# Mutations in a nanobody against a bacterial cupin domain

The target is a bacterial Cupin 2 barrel domain-containing protein. Its binding site consists mostly of strands and adjoining loops.

Target sequence: MSSRPIGRAGSALVTFAPGARTVWHTHPAGQTIIVTAGRGWAQREGRPREEILRGDTIVFDAGERHWHGATATTGMSHIAMTESIDGSAVTWLDPVTDTDYRD

Starting nanobody (VHH): EVQLLESGGGLVQPGGSLRLSCAASGFTFSSYWMYWVRQAPGKGPEWVSTIFPNDEKTYYADSVKGRFTISRDNSKNTLYLQMNSLRAEDTAVYYCAKADEGVYPNVEDYRGQGTLVTVSS

Here is the predicted structure of the unmutated complex.
Amino acid sequence: MSSRPIGRAGSALVTFAPGARTVWHTHPAGQTIIVTAGRGWAQREGRPREEILRGDTIVFDAGERHWHGATATTGMSHIAMTESIDGSAVTWLDPVTDTDYRD
Amino acid sequence: EVQLLESGGGLVQPGGSLRLSCAASGFTFSSYWMYWVRQAPGKGPEWVSTIFPNDEKTYYADSVKGRFTISRDNSKNTLYLQMNSLRAEDTAVYYCAKADEGVYPNVEDYRGQGTLVTVSS
């Protein structure tokens, strides 16, 4: 028997003020984000930080540790598409430090 | 209902020290990572420092590293920020925040009025 989680199915619009970002995290079924406005950063563990811009689509694999957010000076919005497995769509990890965020 | 009450702000000269406190209630304090955010006049919120519940790992913004120390006392449900070597640019209203989401700073994470720190000669 299955039921749809309240308010957790499919997608959301997420908005970051300048300097705001996620913690490091994973998604059990991966995550797709589509940047709709502004300028942001994204980073996969062990790889360089990347700039993400309006119109970009970024796909994070299941279990892939990553973070994303706005740049220090410009806000960013994106659509997030995730899928829950066993009632969970995300595992939150450590904060992204200013050193990591800036690099 | 979650309540966070900041205190300990005031007027201090450059180079001075202050210790901020945040009394927490309405949730299991020891289970949540907590953070400080500040907002200077005319600026957006700026993350300052975070402390984790289990291993009490601490993280700091580059602008405060070596000068500020975050700590917590789970038996008193209290979060602290020791601020040393204060500078004019540290002038801001300081808020304590309970992390509910994976995004920070997040305005929904802090509920109190904050405590004003003014660093002026």
């Amino acid at each position: 028997m299955s039921s749809r989680p309240i308010g957790r199915a499919g997608s959301a619009l997420v908005t970051f003020a300048p300097g705001a970002r996620t913690v490091w995290h994973t998604h059990p079924a991966g995550q797709t984000i589509i940047v709709t406005a502004g300028r942001g950063w994204a980073q996969r563990e062990g790889r360089p930080r990347e700039e993400i811009l309006r119109g970009d689509t970024i796909v994070f694999d299941a279990g892939e540790r990553h973070w994303h957010g706005a740049t220090a000076t410009t806000g960013m919005s994106h659509i997030a598409m995730t899928e829950s497995i066993d009632g969970s769509a995300v595992t939150w990890l450590d904060p992204v430090t200013d050193t990591d965020y800036r690099d | 209902e979650v309540q966070l009450l900041e205190s300990g702000g005031g007027l201090v000269q450059p180079g001075g020290s202050l210790r901020l406190s945040c009394a927490a209630s309405g949730f299991t304090f020891s289970s949540y990572w907590m953070y400080w955010v500040r907002q200077a006049p005319g600026k957006g919120p700026e993350w300052v420092s975070t402390i984790f519940p289990n291993d009490e790992k601490t993280y700091y913004a580059d602008s405060v590293k070596g000068r500020f120390t975050i700590s917590r006392d789970n038996s008193k449900n209290t979060l602290y920020l020791q601020m040393n070597s204060l500078r004019a640019e540290d002038t801001a209203v300081y808020y304590c925040a309970k992390a509910d989401e994976g995004v920070y700073p997040n305005v929904e994470d802090y509920r109190g009025q904050g405590t004003l720190v003014t660093v002026s000669s």

The site draws on two target segments, A12 to V23 and W92 to D98. Initially, the binder's CDR3 lies along the first, with G102 and Y104 forming backbone hydrogen bonds to target V23 and R21. W33 in CDR1 touches target V23, while T50, F52 and Y59 in CDR2 gather around target P95.

Numbering is sequential along each chain, and residues belong to the binder unless marked as the target's. All structures and binding outcomes are computed predictions, not measurements.

## 1. W33N

W33N is modeled here, and it appears to impair binding. The CDR1 tryptophan rests against target V23, whereas the asparagine mutant cannot be placed reliably. A small polar amide is probably a poor partner for that nonpolar side chain.

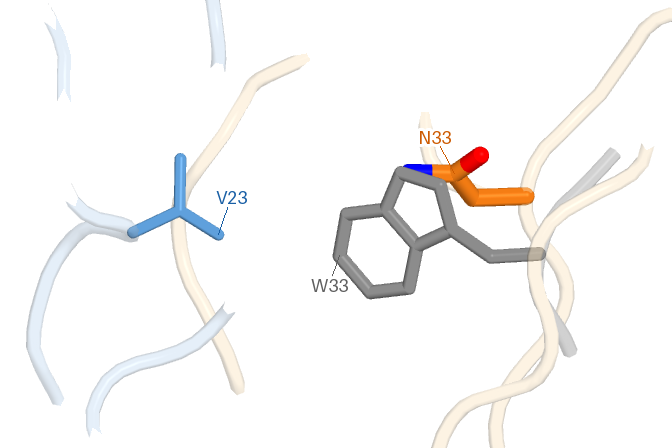
W33N beside target V23, with the old side chain in gray, the new one in orange and the target in blue. Throughout, dashed lines are the polar contacts of just the one model drawn; the text goes by what most predictions agree on, which may be fewer bonds.

## 2. Y104W

With Y104W, the binder is expected to underperform the running best. Y104 hydrogen-bonds to target R21 and the target V96 backbone, and lies against target R21, T22, V23 and P95. The mutant has no dependable binding geometry, perhaps because the indole is too bulky here.

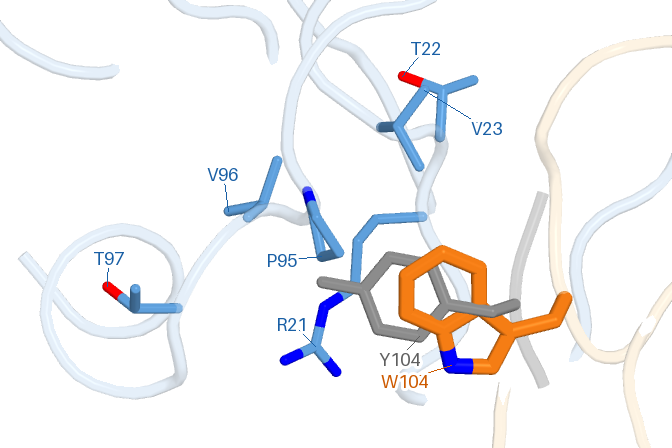
Y104W with target R21, T22, V23, P95 and V96.

## 3. V103Y

The V103Y mutant is predicted to bind about as well as the running best. Tyrosine keeps this CDR3 position's contact with target F16 and reaches target T22, while K57 gains a salt bridge to target D94. The added contacts bring no evident benefit, and the starting design stays.

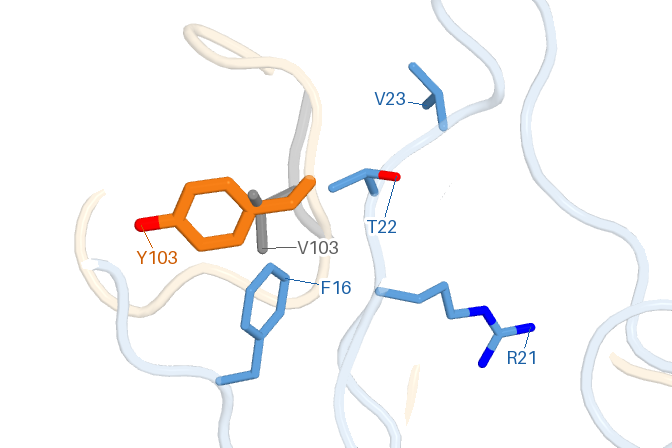
V103Y with target F16, R21, T22 and V23.

## 4. W33I/F52L

In the model, W33I/F52L enhances binding, and it becomes the running best. I33 retains target V23 and adds target W92, while position 52 shifts from target D94 and P95 to the same tryptophan. P53 also meets target W92, E101 meets target V14, and N106 hydrogen-bonds to the target A17 backbone. D62 loses target D98, and P105 loosens from target A20. Smaller aliphatic side chains may let the binder settle against the target's indole, though neither mutation is tested alone.

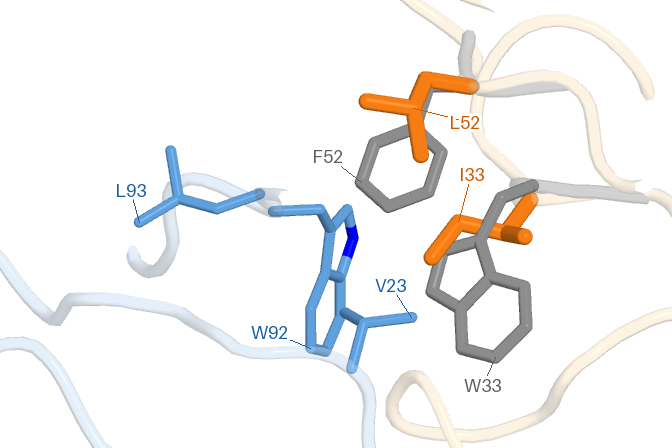
W33I/F52L with target V23, W92 and L93, the old binder superimposed on the new pose.

## 5. I33R/Y59F

A binder carrying I33R/Y59F is predicted to fall far below the running best. I33 sits against target V23 and W92, and Y59 contacts target D94 and P95, hydrogen-bonding to the aspartate. No credible complex emerges for the mutant. Either a charge in the nonpolar patch or the missing hydroxyl could be responsible.

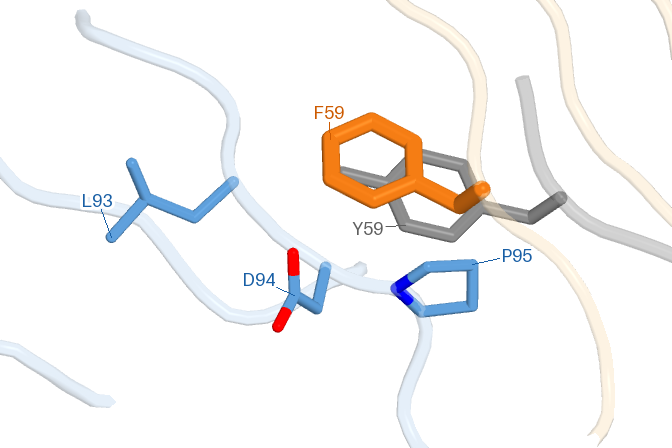
Y59F with target L93, D94 and P95.

## 6. L52Y

Compared with the running best, L52Y has far worse computed binding. Leucine lies against target W92, but with tyrosine the binder's placement becomes uncertain. A larger, rigid ring with a polar tip may not fit this arrangement.

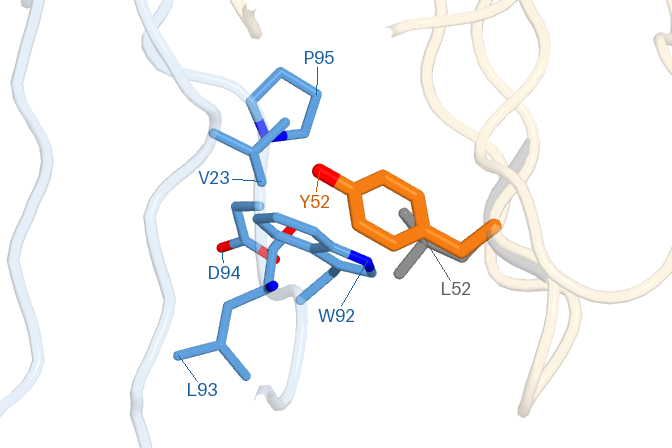
L52Y overlaid on the earlier design's pose, with target V23, W92, L93, D94 and P95.

## 7. P105H/V107A

When modeled, P105H/V107A appears to improve binding, and both mutations are carried forward. P105 only grazes the target loop from G19 to R21, whereas histidine rests on target R21. A107 brushes target A17, where valine had no stable contact. Elsewhere, L52 gains target L93, Y104 packs against target R21, and N106 gains target A20. CDR3 may be seated more closely, but the two mutations' contributions cannot be separated.

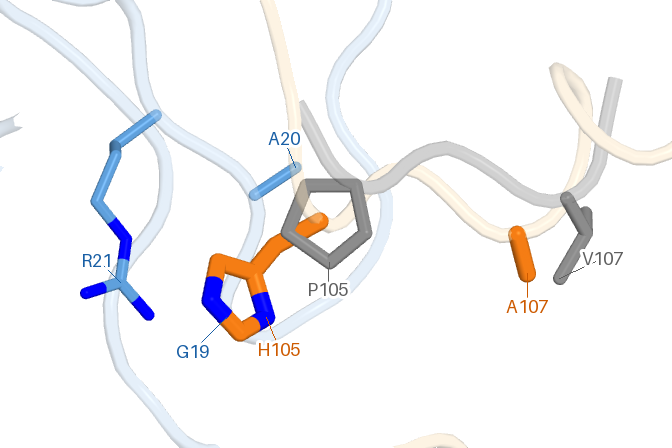
P105H/V107A with target G19, A20 and R21.

## 8. H105P/N106S

With H105P/N106S, predicted binding drops far below the running best. The mutant, which has no reliable pose, removes both the histidine on target R21 and the asparagine that hydrogen-bonds to the backbone of target T15 and A17. Earlier designs accommodate P105, so serine's shorter reach plausibly adds to the loss.

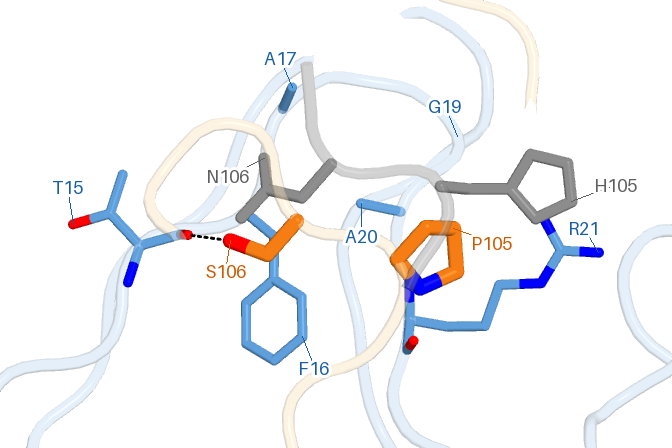
H105P/N106S with target T15, A17, A20 and R21.

## 9. Y104Q

The Y104Q mutant is predicted to bind far better than the running best and replaces it. Glutamine keeps the backbone hydrogen bond to target R21 and the contact with target V23. It gives up packing against target R21, T22 and P95, along with the bond to target V96. These contacts do not explain the gain, although a slimmer side chain might ease the loop's fit.

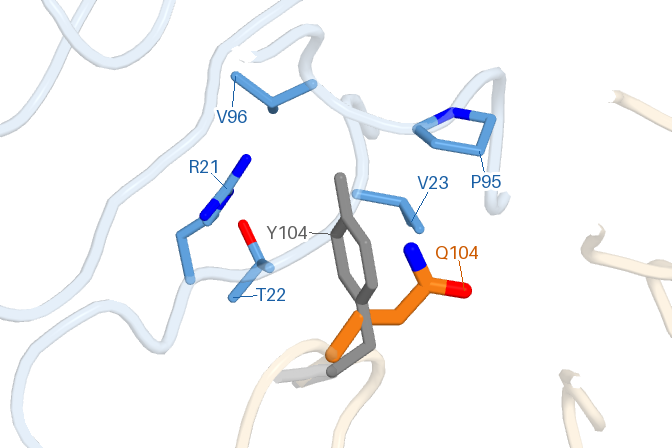
Y104Q with target R21, T22, V23, P95 and V96.

## 10. T50Y/H105D

Modeling T50Y/H105D suggests that it greatly impairs binding. Y50 still touches target P95, but framework W47 no longer does, and D105 loses histidine's hydrogen bond and packing with target R21. New contacts from V103 and Q104 do not compensate. An acid placed near an arginine evidently need not form a salt bridge, though crowding by Y50 may also matter.

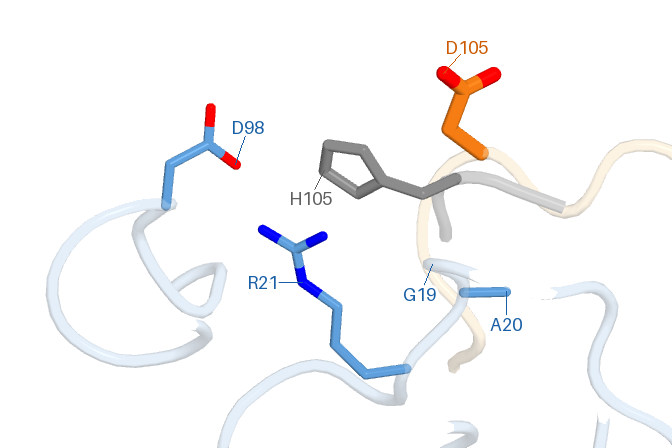
H105D with target G19, A20, R21 and D98.

## 11. P53E/V103Y

Including P53E/V103Y is expected to leave the binder far behind the running best. P53 and V103 contact target W92 and F16, respectively, and the mutant cannot be positioned with confidence. V103Y alone is neutral in the starting design, so suspicion falls on exchanging a rigid proline for a charge beside the target's indole, although the background has since changed.

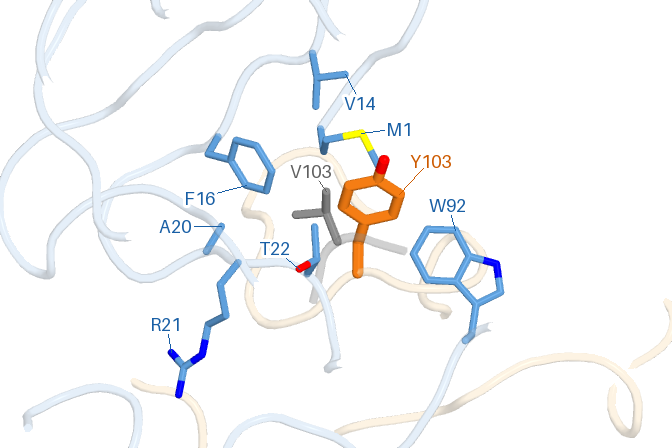
V103Y with target V14, F16, A20, R21, T22 and W92.

## 12. Q104K

Set against the running best, Q104K is computed to bind far worse. Glutamine pairs with the target R21 backbone and touches target V23, while lysine yields no trustworthy complex. Its positive charge may be unwelcome near the target's arginine, or costly to bury.

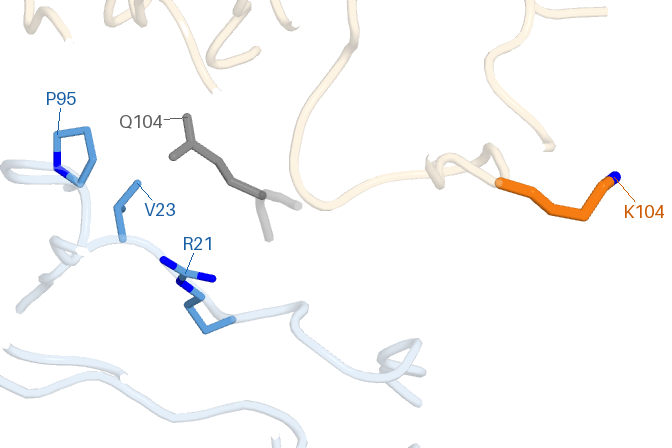
Q104K overlaid on the earlier design's pose, with target R21, V23 and P95.

## 13. T50S/Y59N

T50S/Y59N, as modeled, sharply weakens binding. S50 scarcely reaches target P95, and N59 keeps that proline but loses target D94. K57 gains a salt bridge to target D94 without rescuing the design. Shrinking both side chains probably leaves this part of the target too thinly covered.

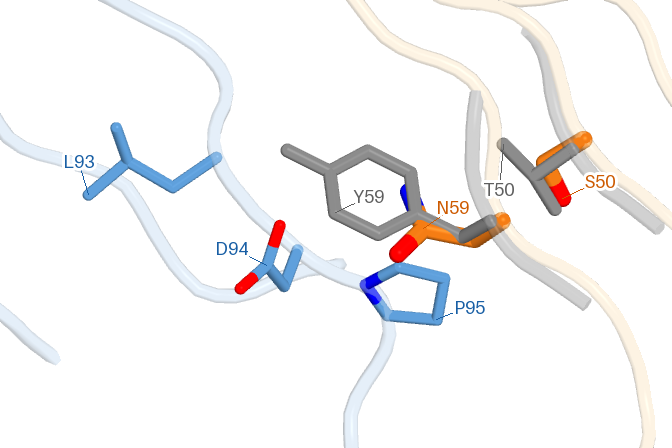
T50S/Y59N with target L93, D94 and P95.

## 14. G102L/A107F

With G102L/A107F, the binder is predicted to trail the running best by a wide margin. G102 pairs with the target V23 backbone and A107 skims target A17, but the mutant's contacts are unresolved. Leucine may obstruct the close approach that glycine allows, or phenylalanine may crowd the loop.

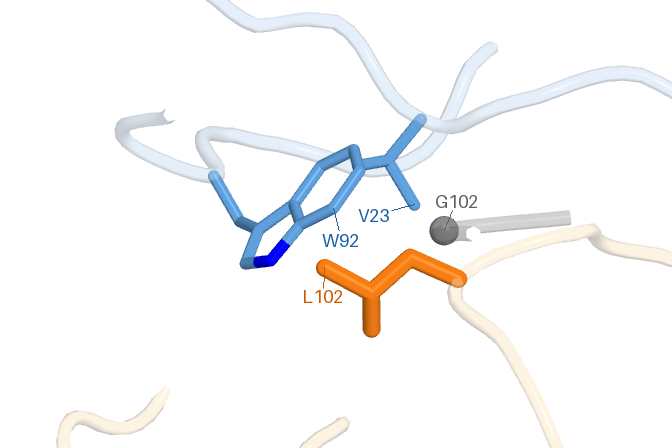
G102L with target V23 and W92.

## 15. G102M/V103D

The G102M/V103D mutant's computed binding is far poorer than that of the running best. No convincing pose remains to preserve the backbone bond from G102 to target V23 or the packing of V103 against target F16. Loss of glycine is again a candidate cause, as is a carboxylate facing an aromatic ring.

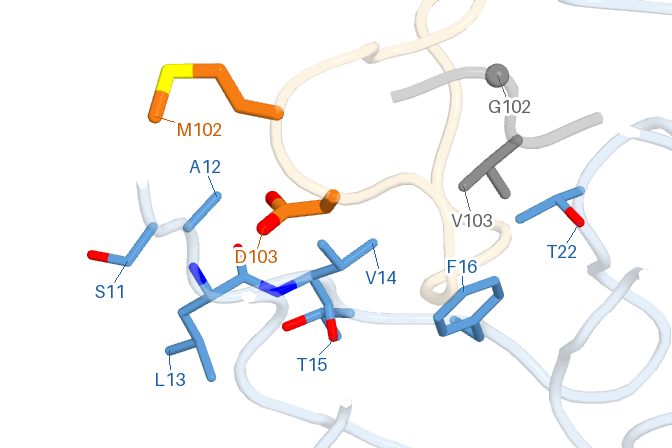
G102M/V103D overlaid on the earlier design's pose, with target V14, T15, F16 and T22.

## 16. Y59W/N106L

Here Y59W/N106L is modeled, and it appears to impair binding severely. W59 adds target L93 to the tyrosine's contacts, but L106 loses the hydrogen bonds to target T15 and A17 and only brushes target R21. L52, P53 and H105 lose their packing against target L93, W92 and R21, respectively. Leucine's lack of an amide is a likely cause, though tryptophan may also displace CDR2.

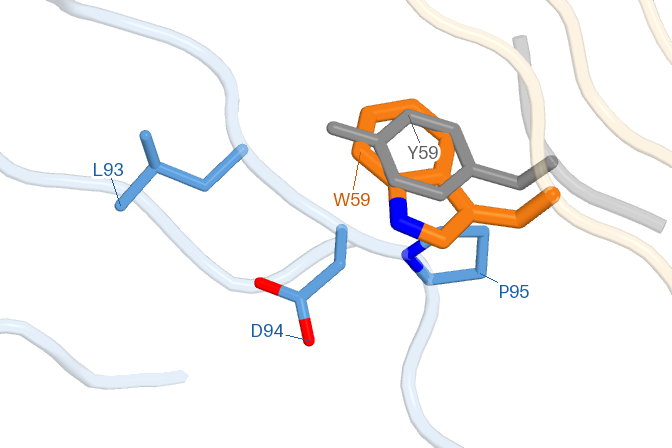
Y59W with target L93, D94 and P95.

## 17. I33L

With I33L, the binder is expected to track the running best closely, and isoleucine is retained. Leucine keeps target V23 but loses target W92, while H105 gains target A20. Aliphatic character seems to matter more here than exact branching.

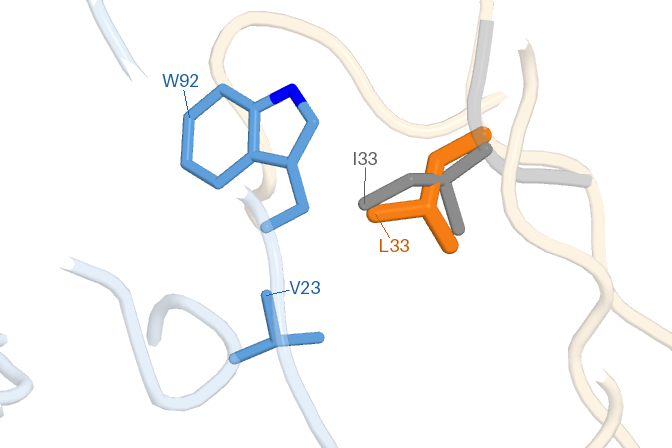
I33L with target V23 and W92.

## 18. H105R/N106Y

Relative to the running best, H105R/N106Y is predicted to bind far worse. The positions roughly exchange partners: R105 hydrogen-bonds to the target T15 backbone and touches target A20, while Y106 lies against target R21. The bond to target A17 disappears, as does the contact between P53 and target W92. The larger pair apparently cannot reproduce the original fit.

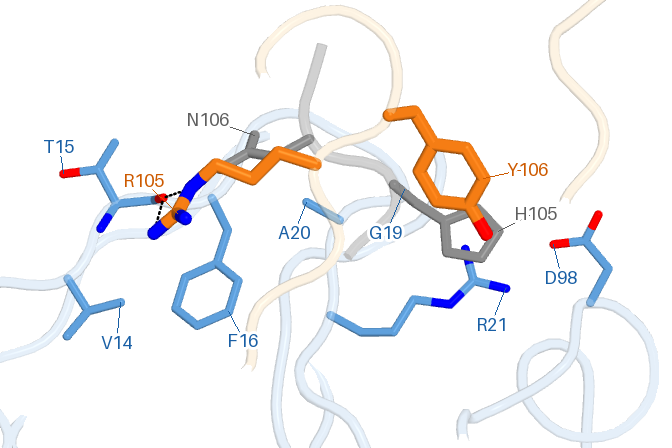
H105R/N106Y with target T15, F16, G19, A20 and R21.

## Final design

The best design carries W33I/F52L/Y104Q/P105H/V107A, accumulated from mutants 4, 7 and 9. It is predicted to bind far better than the starting nanobody, and its interface is modeled with confidence.

Final sequence: EVQLLESGGGLVQPGGSLRLSCAASGFTFSSYIMYWVRQAPGKGPEWVSTILPNDEKTYYADSVKGRFTISRDNSKNTLYLQMNSLRAEDTAVYYCAKADEGVQHNAEDYRGQGTLVTVSS

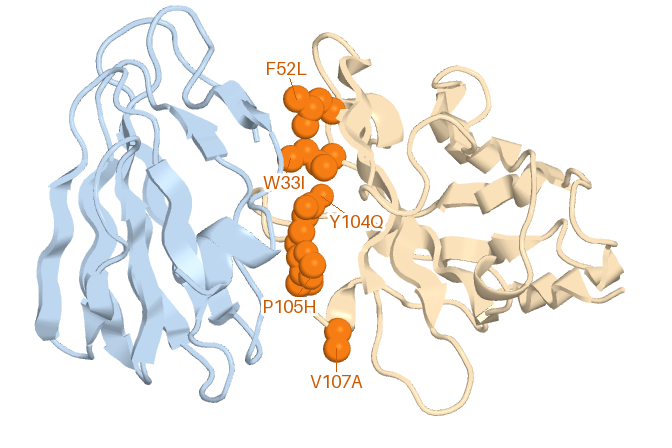
The final complex, with the target in pale blue, the binder in pale orange and side chains that differ from the start as orange spheres.

## What this target wants from a binder

Around target V23 and W92, the predictions favor medium-sized nonpolar side chains: isoleucine or leucine at 33, leucine at 52 and proline at 53. W47, T50 and Y59 cover target P95, and no mutant that resizes the latter two fares well, although each carries a second mutation.

Along the target segment from V14 to V23, they favor a CDR3 that hydrogen-bonds to the backbone. G102 and Q104 pair with target V23 and R21, and N106 reaches target T15 and A17. E101, V103 and H105 add packing against target V14, F16 and R21. The clearest single gain comes from neutral glutamine at 104.

The predictions argue against polar residues at 33, tyrosine at 52, and aromatic rings or lysine at 104. Less directly, paired mutations warn against replacing G102 or N106 and against acids at 53, 103 or 105. Close fit and preserved backbone hydrogen bonds appear to serve this target better than extra bulk or additional contacts.